# Side-chain choices in a nanobody designed against a DUF4440 protein

The target was a DUF4440 domain-containing protein from Actinomycetes, and the sequence used may represent just one domain of it.

Target sequence: MSDSDLQEIRDVVARIEHAQHGELVEEFVSLFRADAVWTTGHGKRLYGRDAIAEFTAGVLPGSTAEGTATYEVDRVLFLRPDVAAVTVRQQYRSRSGAETAAGAPMYVMTKEDGRWLLAANQNTIVVGSA

The site combined helical surface, strands and the loops that connect them, offering both hydrophobic and polar groups. The binder was a nanobody of 118 residues that approached it with three loops, CDR1, CDR2 and CDR3.

Starting nanobody sequence: QVQLVETGGGLVQAGGSLRLSCATSGFSIKYYYPGWYRQAPGKERELVASIDSDGNTDYADSVKGRFTISRDNAKNTISLEMNSLKPDDTAVYYCNIGLIDFFRSSNWGQGTQVTVSS

This is the structural model for those sequences.
């Protein structure tokens, strides 16, 4: 791995946050491989970017009305030079600043034609979080 | 703008039935995990029943077998059929759309009062 790869991985996570805050459906979906899998925090599996796009279009618009989440990279584990498992800390906050929930997702990312993309997203809701 | 409006509460004798309805607007409930919650005076709000996007249901032990949650995605509504009501079911009942990956809903309606007399 390289410092450039670490920065690019962090940039993908920052784009996830940016897309959530701006309710940017196309931007969010563009971060995924065509064959990506997303497991939601409630265990629903979304197979492929088309399913992820349909879900995102149905949920992301209006989602910031009550608050937003921050996304902080916790650790990056390179399984191969072009494959990484990325742990993330999510903190949801209301518009008043109250902590409303926390998440601990893991993202599997692959480098495709010089770009890091999401191959699998496993969302995890932290039990007992605010 | 997301809105949740609960109706159908009232005063009922023990053993009776009520049907609660939750009208939602400003989003499609199709992708959400809505639920009914209740809050008795001096107590924390607790989940009573939930229904996922595939129609799978879950119930608090205290209401299992007596309450039935349902959803109508086309009408954007969630319902709670309450049978064999007990005085311990007395509370304000709220619907909520639940947490989904992008969204933590703190948007609560005014609720609907259910009072069960002995």
């Amino acid at each position: 791995m390289s410092d450039s790869d670490l920065q690019e991985i962090r940039d993908v996570v920052a784009r996830i946050e940016h897309a959530q805050h701006g309710e940017l459906v196309e931007e969010f979906v563009s971060l995924f491989r065509a064959d990506a899998v997303w497991t939601t925090g409630h265990g629903k599996r979304l197979y492929g970017r088309d399913a992820i796009a349909e879900f995102t279009a149905g949920v992301l618009p209006g989602s910031t009305a009550e608050g937003t989440a921050t996304y902080e990279v916790d650790r990056v584990l390179f399984l191969r030079p072009d494959v990484a498992a990325v742990t993330v800390r999510q903190q949801y906050r209301s518009r008043s600043g109250a902590e409303t929930a926390a998440g601990a997702p893991m993202y599997v990312m692959t480098k495709e034609d010089g770009r890091w993309l999401l191959a699998a997203n496993q969302n995890t809701i932290v039990v007992g979080s605010a | 703008q997301v809105q949740l409006v609960e109706t159908g509460g009232g005063l009922v004798q023990a053993g009776g039935s009520l049907r609660l309805s939750c009208a939602t607007s400003g989003f499609s409930i199709k992708y959400y995990y809505p639920g009914w919650y209740r809050q008795a005076p001096g107590k924390e709000r607790e989940l009573v029943a939930s229904i996922d996007s595939d129609g799978n249901t879950d119930y608090a032990d205290s209401v299992k077998g007596r309450f039935t949650i349902s959803r109508d995605n086309a009408k954007n509504t969630i319902s709670l059929e309450m049978n064999s009501l007990k005085p311990d079911d007395t509370a304000v009942y709220y619907c909520n759309i639940g947490l989904i990956d992008f969204f933590r809903s703190s948007n609560w309606g005014q609720g609907t009062q259910v009072t069960v007399s002995s």

Residues are numbered sequentially along each chain, without an antibody numbering scheme. All structures were predicted, and every statement about binding was computed from those models rather than measured.

In the starting model, the nanobody's CDR1 lay against the target's helix around Phe55 and Val59 and its loop at His42. CDR2 reached the target's Lys44, while CDR3 spanned the site from Thr40 to Glu66. Each new design was made from the best design so far and compared with it. Mutations always refer to the nanobody.

## The target's His42 loop and the edges of the site

The Tyr33Ile design ranked worse than the starting nanobody. Tyr33, in CDR1, had rested against the target's His42, but with isoleucine the complex could not be modelled with confidence. An aromatic ring offers histidine a broad, flat surface, which a shorter, branched side chain probably could not reproduce.

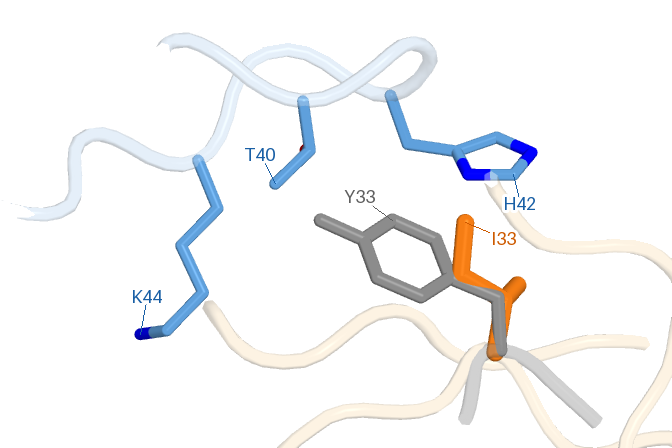
Tyr33Ile is shown near the target's Thr40, His42 and Lys44, with the old side chain gray, the new one orange and target residues blue. Dashes in these pictures mark polar contacts in a single prediction; the text follows the consensus of the predictions, so the two can differ.

Predicted affinity decreased with Ser53Arg+Arg104Tyr. Both original residues had been peripheral: Ser53 in CDR2 grazed the target's Lys44, and Arg104 in CDR3 made only marginal contact with its Glu66. No reliable pose emerged for the mutant. The pair may have been electrostatically unfavorable, adding a positive charge near a lysine and removing one near a glutamate, but the two effects could not be separated.

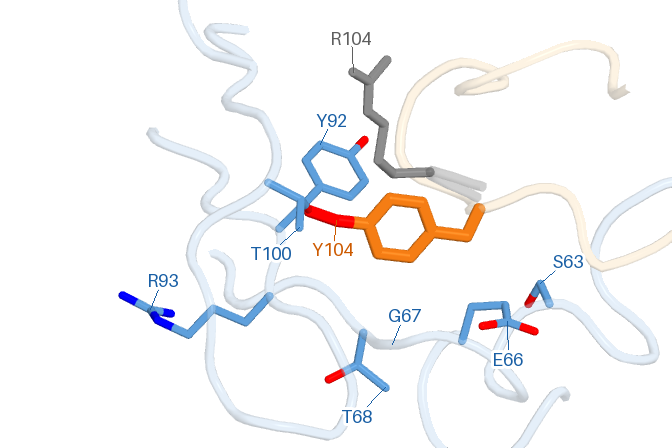
Arg104Tyr is shown among target residues including Glu66, Tyr92 and Thr100.

Tyr33Leu also ranked worse. The binding mode became uncertain, with no dependable replacement for the tyrosine's contact with the target's His42. Leucine branches farther from the backbone than isoleucine, so their shared result suggested that the problem lay in losing the ring or its hydroxyl, more than in the position of the branch.

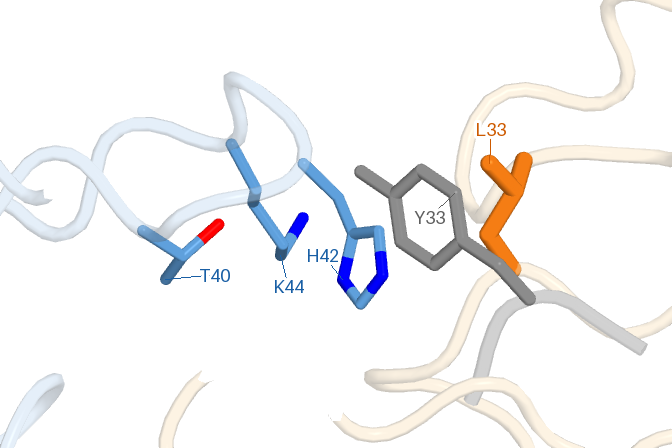
Tyr33Leu is shown beside the target's Thr40, His42 and Lys44.

## The hydrophobic pocket and the CDR loops around it

Phe102Ile decreased predicted affinity. In the starting model, this CDR3 phenylalanine sat in a largely hydrophobic pocket formed by the target's Gln20, Phe28, Trp38, Thr56, Val59 and Leu60. The isoleucine variant could not be placed confidently. Although still hydrophobic, it probably filled too little of the pocket and lacked a ring to meet the aromatic lining.

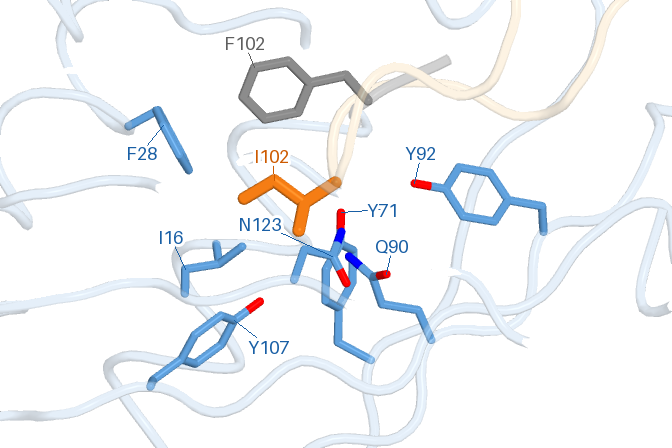
Phe102Ile is shown with target residues including Phe28, Tyr71, Tyr92 and Tyr107.

The combination Tyr31Phe+Tyr33Ile ranked below the starting design. Tyr31 of CDR1 had covered the target's Phe55, Gly58 and Val59, and Tyr33 had met His42, but the double mutant gave no trustworthy arrangement. Since Tyr33Ile had already lowered the ranking alone, this result said little about phenylalanine at position 31, except that it did not compensate.

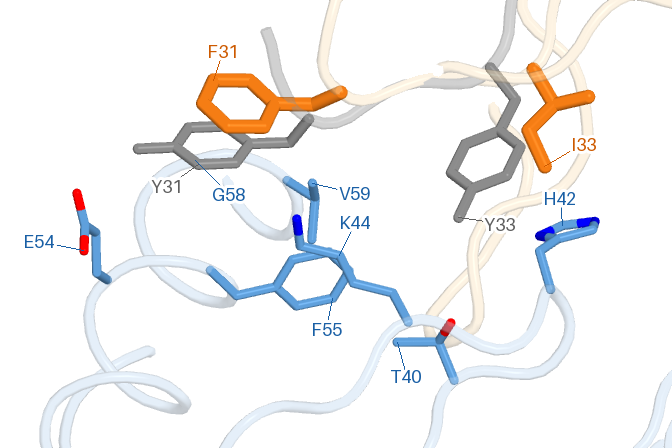
Tyr31Phe+Tyr33Ile is shown with the target's His42, Lys44, Phe55 and Val59.

With Leu99Ser+Phe102Glu, both in CDR3, predicted affinity fell. Leu99 had only brushed the target's His42, whereas Phe102 had occupied the pocket, and the new model was too uncertain to assign contacts. Burying a carboxylate among hydrophobic groups is costly, which made Phe102Glu the likelier cause, although Leu99Ser may have contributed.

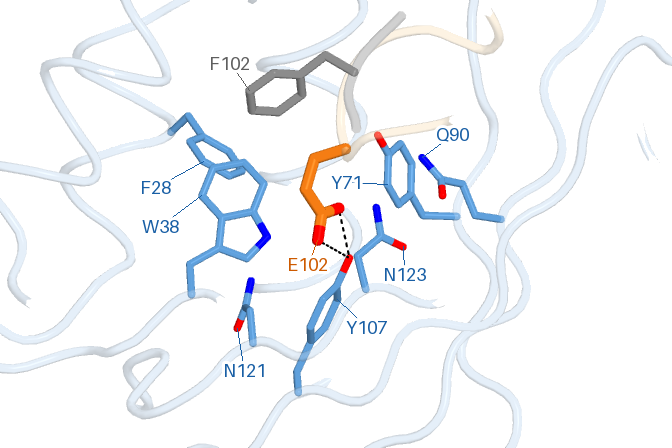
Phe102Glu is shown among target residues including Phe28, Trp38, Tyr71 and Asn123.

## The polar patch at the target's Gly41 and Asn123

The Asp101Gly design ranked worse. Asp101 of CDR3 had packed against the target's Thr40 and formed hydrogen bonds to the backbone of Gly41 and to Asn123, while its own backbone bonded to Tyr92. With glycine, no dependable pose was found. Removing the side chain took away its hydrogen-bond acceptors and may also have made the loop too flexible.

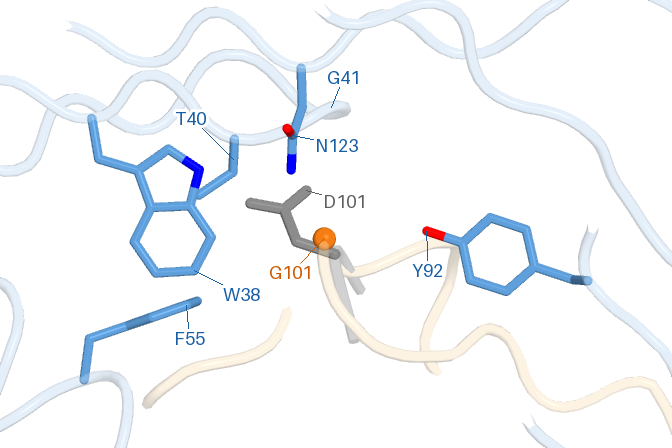
Asp101Gly is shown with the target's Thr40, Gly41, Tyr92 and Asn123.

Tyr31Phe+Asp101Glu left predicted affinity essentially unchanged, and the starting nanobody remained the best design so far. Glu101 kept the hydrogen bonds to the target's Gly41 and Asn123 and the contact with Thr40. It also reached Trp38 and Phe55, but the backbone bond to Tyr92 was gone. Phe31 lay against the target's Glu54 and Phe55, giving up Gly58 and Val59. A longer acid therefore seemed acceptable at position 101, though the two mutations could have offset each other.

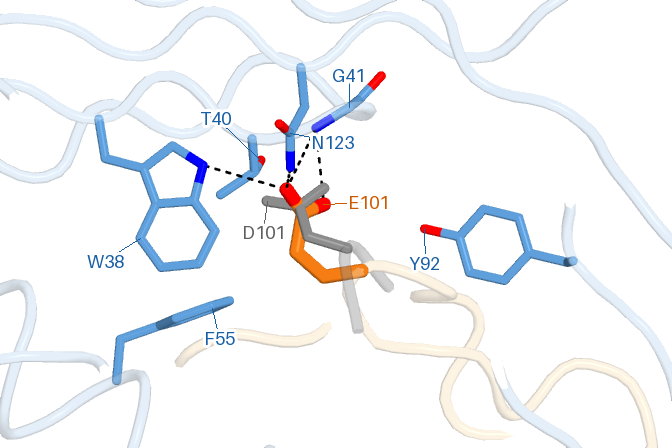
Asp101Glu is shown with the target's Trp38, Thr40, Gly41, Phe55 and Asn123.

Asp101Asn lowered predicted affinity. The model no longer gave a credible placement in which to look for the bonds to the target's Gly41 and Asn123. Asparagine is almost the same size as aspartate, but it is neutral and replaces one accepting oxygen with a donating amide group. Together with the glycine and glutamate results, this suggested that the patch preferred a carboxylate.

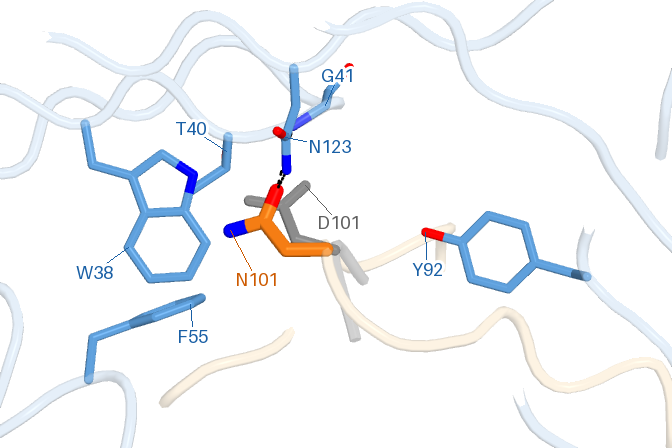
Asp101Asn is shown near the target's Thr40, Gly41 and Asn123.

## The helical surface from the target's Glu54 to Glu66

Tyr31Phe+Gly98Ser ranked far better and became the best design so far. Phe31 retained the tyrosine's contacts with the target's Phe55, Gly58 and Val59 and added Glu54. In CDR3, Gly98 had made no consistent contact, and Ser98 only skimmed the target's His42. Its neighbors, however, became more engaged: Leu99 settled against the target's Val59, and Ile100 both packed against His42 and formed a backbone hydrogen bond to it.

Serine restricts a backbone more than glycine does, so it may have steadied CDR3 in a conformation suited to the site. Neither mutation was tested alone, so the gain belonged to the pair, and both were carried forward.

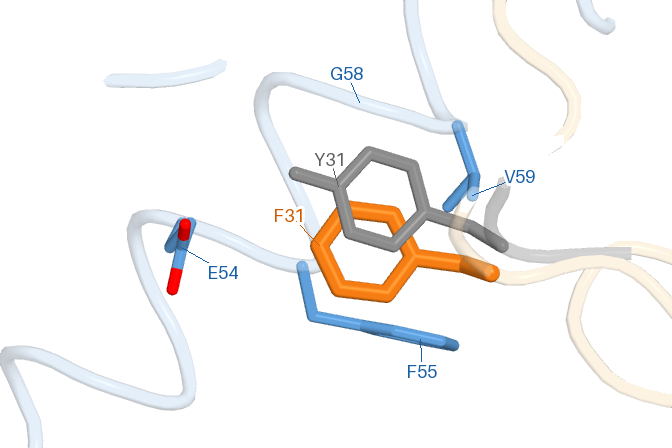
Tyr31Phe is shown against the target's Glu54, Phe55, Gly58 and Val59.

Adding Tyr32Arg increased predicted affinity again, and this mutation was also kept. The CDR1 tyrosine had leaned on the target's Val59, whereas the long, positively charged arginine formed a salt bridge with its Glu66. CDR3 gained contacts too, with Phe103 meeting the target's Val59, Arg104 meeting Ala130, and Ser105 hydrogen bonding to Glu66. The benefit plausibly came from charge pairing together with this adjustment of the neighboring loop.

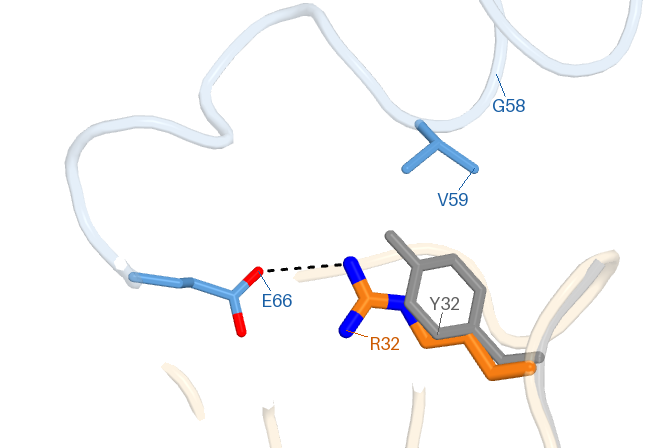
Tyr32Arg is shown with the target's Gly58, Val59 and Glu66.

## The central polar contacts and the surrounding rim

Asp101Phe ranked far worse than the best design so far, which now carried Phe31, Arg32 and Ser98. In that design, Asp101 packed against the target's Thr40 and Phe55 and still bonded to Gly41 and Asn123. Phenylalanine left the pose unresolved. Its bulky ring could not replace those hydrogen bonds, and the result implied that this spot needed quite different chemistry from the adjoining hydrophobic pocket.

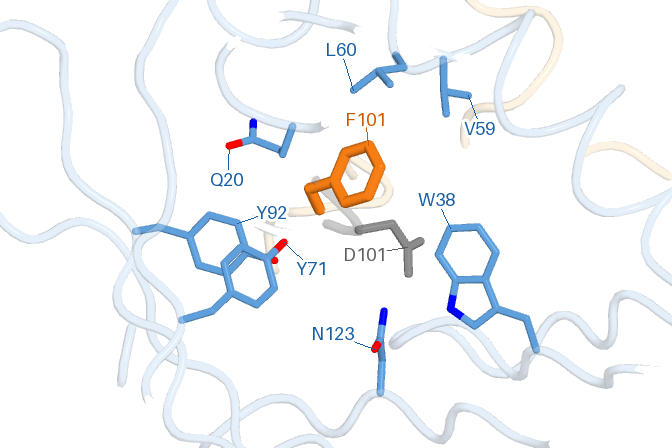
Asp101Phe is shown among target residues including Trp38, Val59, Tyr92 and Asn123.

Predicted affinity dropped sharply with Tyr33Thr+Arg104His. Tyr33 had kept its place against the target's His42, and Arg104 by then lay along the target's Tyr92, Thr100 and Ala130. The mutant yielded no convincing complex. Threonine supplied a hydroxyl without a ring, and histidine lacked arginine's reach and dependable charge. The loss agreed with the earlier results at position 33, but could not be assigned to either mutation.

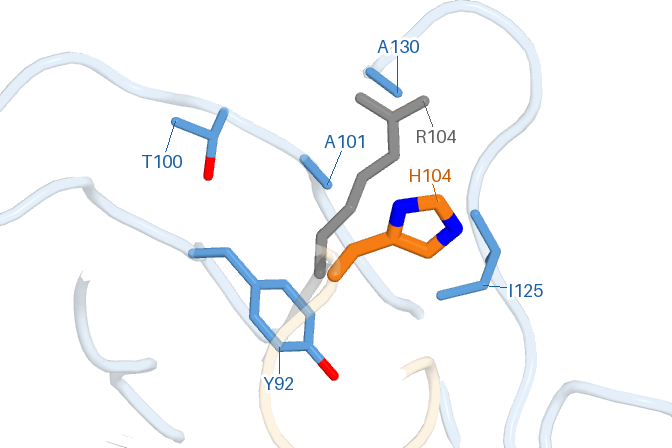
Arg104His is shown near the target's Tyr92, Thr100, Ile125 and Ala130.

The Asp54Phe design likewise ranked far worse. Asp54 in CDR2 had formed a salt bridge with the target's Lys44, and without it the nanobody could not be positioned reliably. Phenylalanine removed the complementary charge and put a large nonpolar group beside a lysine, so lost attraction, crowding or both may have been responsible.

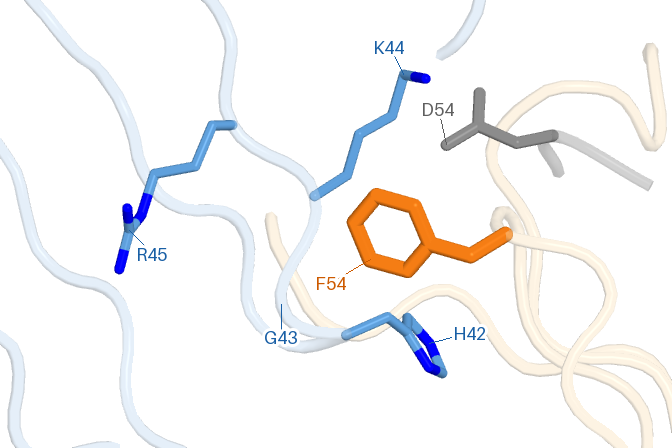
Asp54Phe is shown beside the target's His42, Gly43, Lys44 and Arg45.

Phe103Met ranked better and was retained. The CDR3 phenylalanine had touched the target's Val59, Ser63, Glu66 and Gly67, while methionine kept only Ser63 and Gly67. These contacts alone did not explain the improvement. A slimmer, more flexible side chain may simply have fitted this fairly polar surface with less strain.

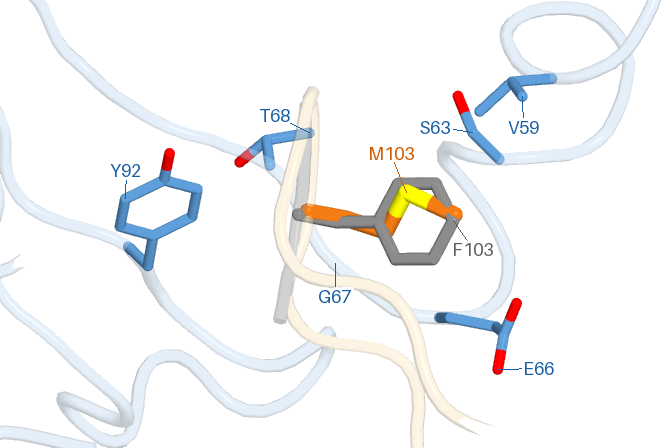
Phe103Met is shown with the target's Val59, Ser63, Glu66 and Gly67.

## The complete interface

The best design overall was Tyr31Phe+Tyr32Arg+Gly98Ser+Phe103Met, which ranked far better than the starting nanobody and had a confidently predicted interface.

Final nanobody sequence: QVQLVETGGGLVQAGGSLRLSCATSGFSIKFRYPGWYRQAPGKERELVASIDSDGNTDYADSVKGRFTISRDNAKNTISLEMNSLKPDDTAVYYCNISLIDFMRSSNWGQGTQVTVSS

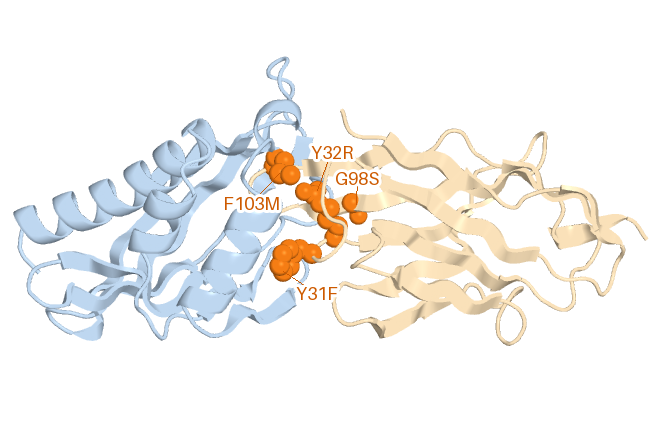
The whole final complex is shown with the target pale blue, the nanobody pale orange and the side chains that differ from the start as orange spheres.

In this model, the nanobody's Lys30 formed a salt bridge with the target's Glu54, and its Ser105 and Asn107 hydrogen bonded to the target's Glu66. The Arg32 salt bridge was no longer evident, so that pairing may not have been the lasting reason for the arginine's benefit.

## What the target favored

The predictions favored a CDR3 that placed an aromatic ring at position 102, in the pocket lined by the target's Phe28 and Trp38, next to a carboxylate at position 101 for the target's Gly41 and Asn123. Around this center, they favored tyrosine at nanobody position 33 and the Ile100 contacts for the target's His42, and aspartate at position 54 for the target's Lys44. Along the helical surface, the preferred binder carried Phe31 together with Ser98, arginine at position 32 and flexible methionine at position 103.

The changes to avoid, by the same predictions, were nonaromatic residues at positions 33 and 102, uncharged residues at position 101, and a bulky hydrophobic group in place of Asp54. Arg104 was best left in place, although it had only been replaced alongside other mutations.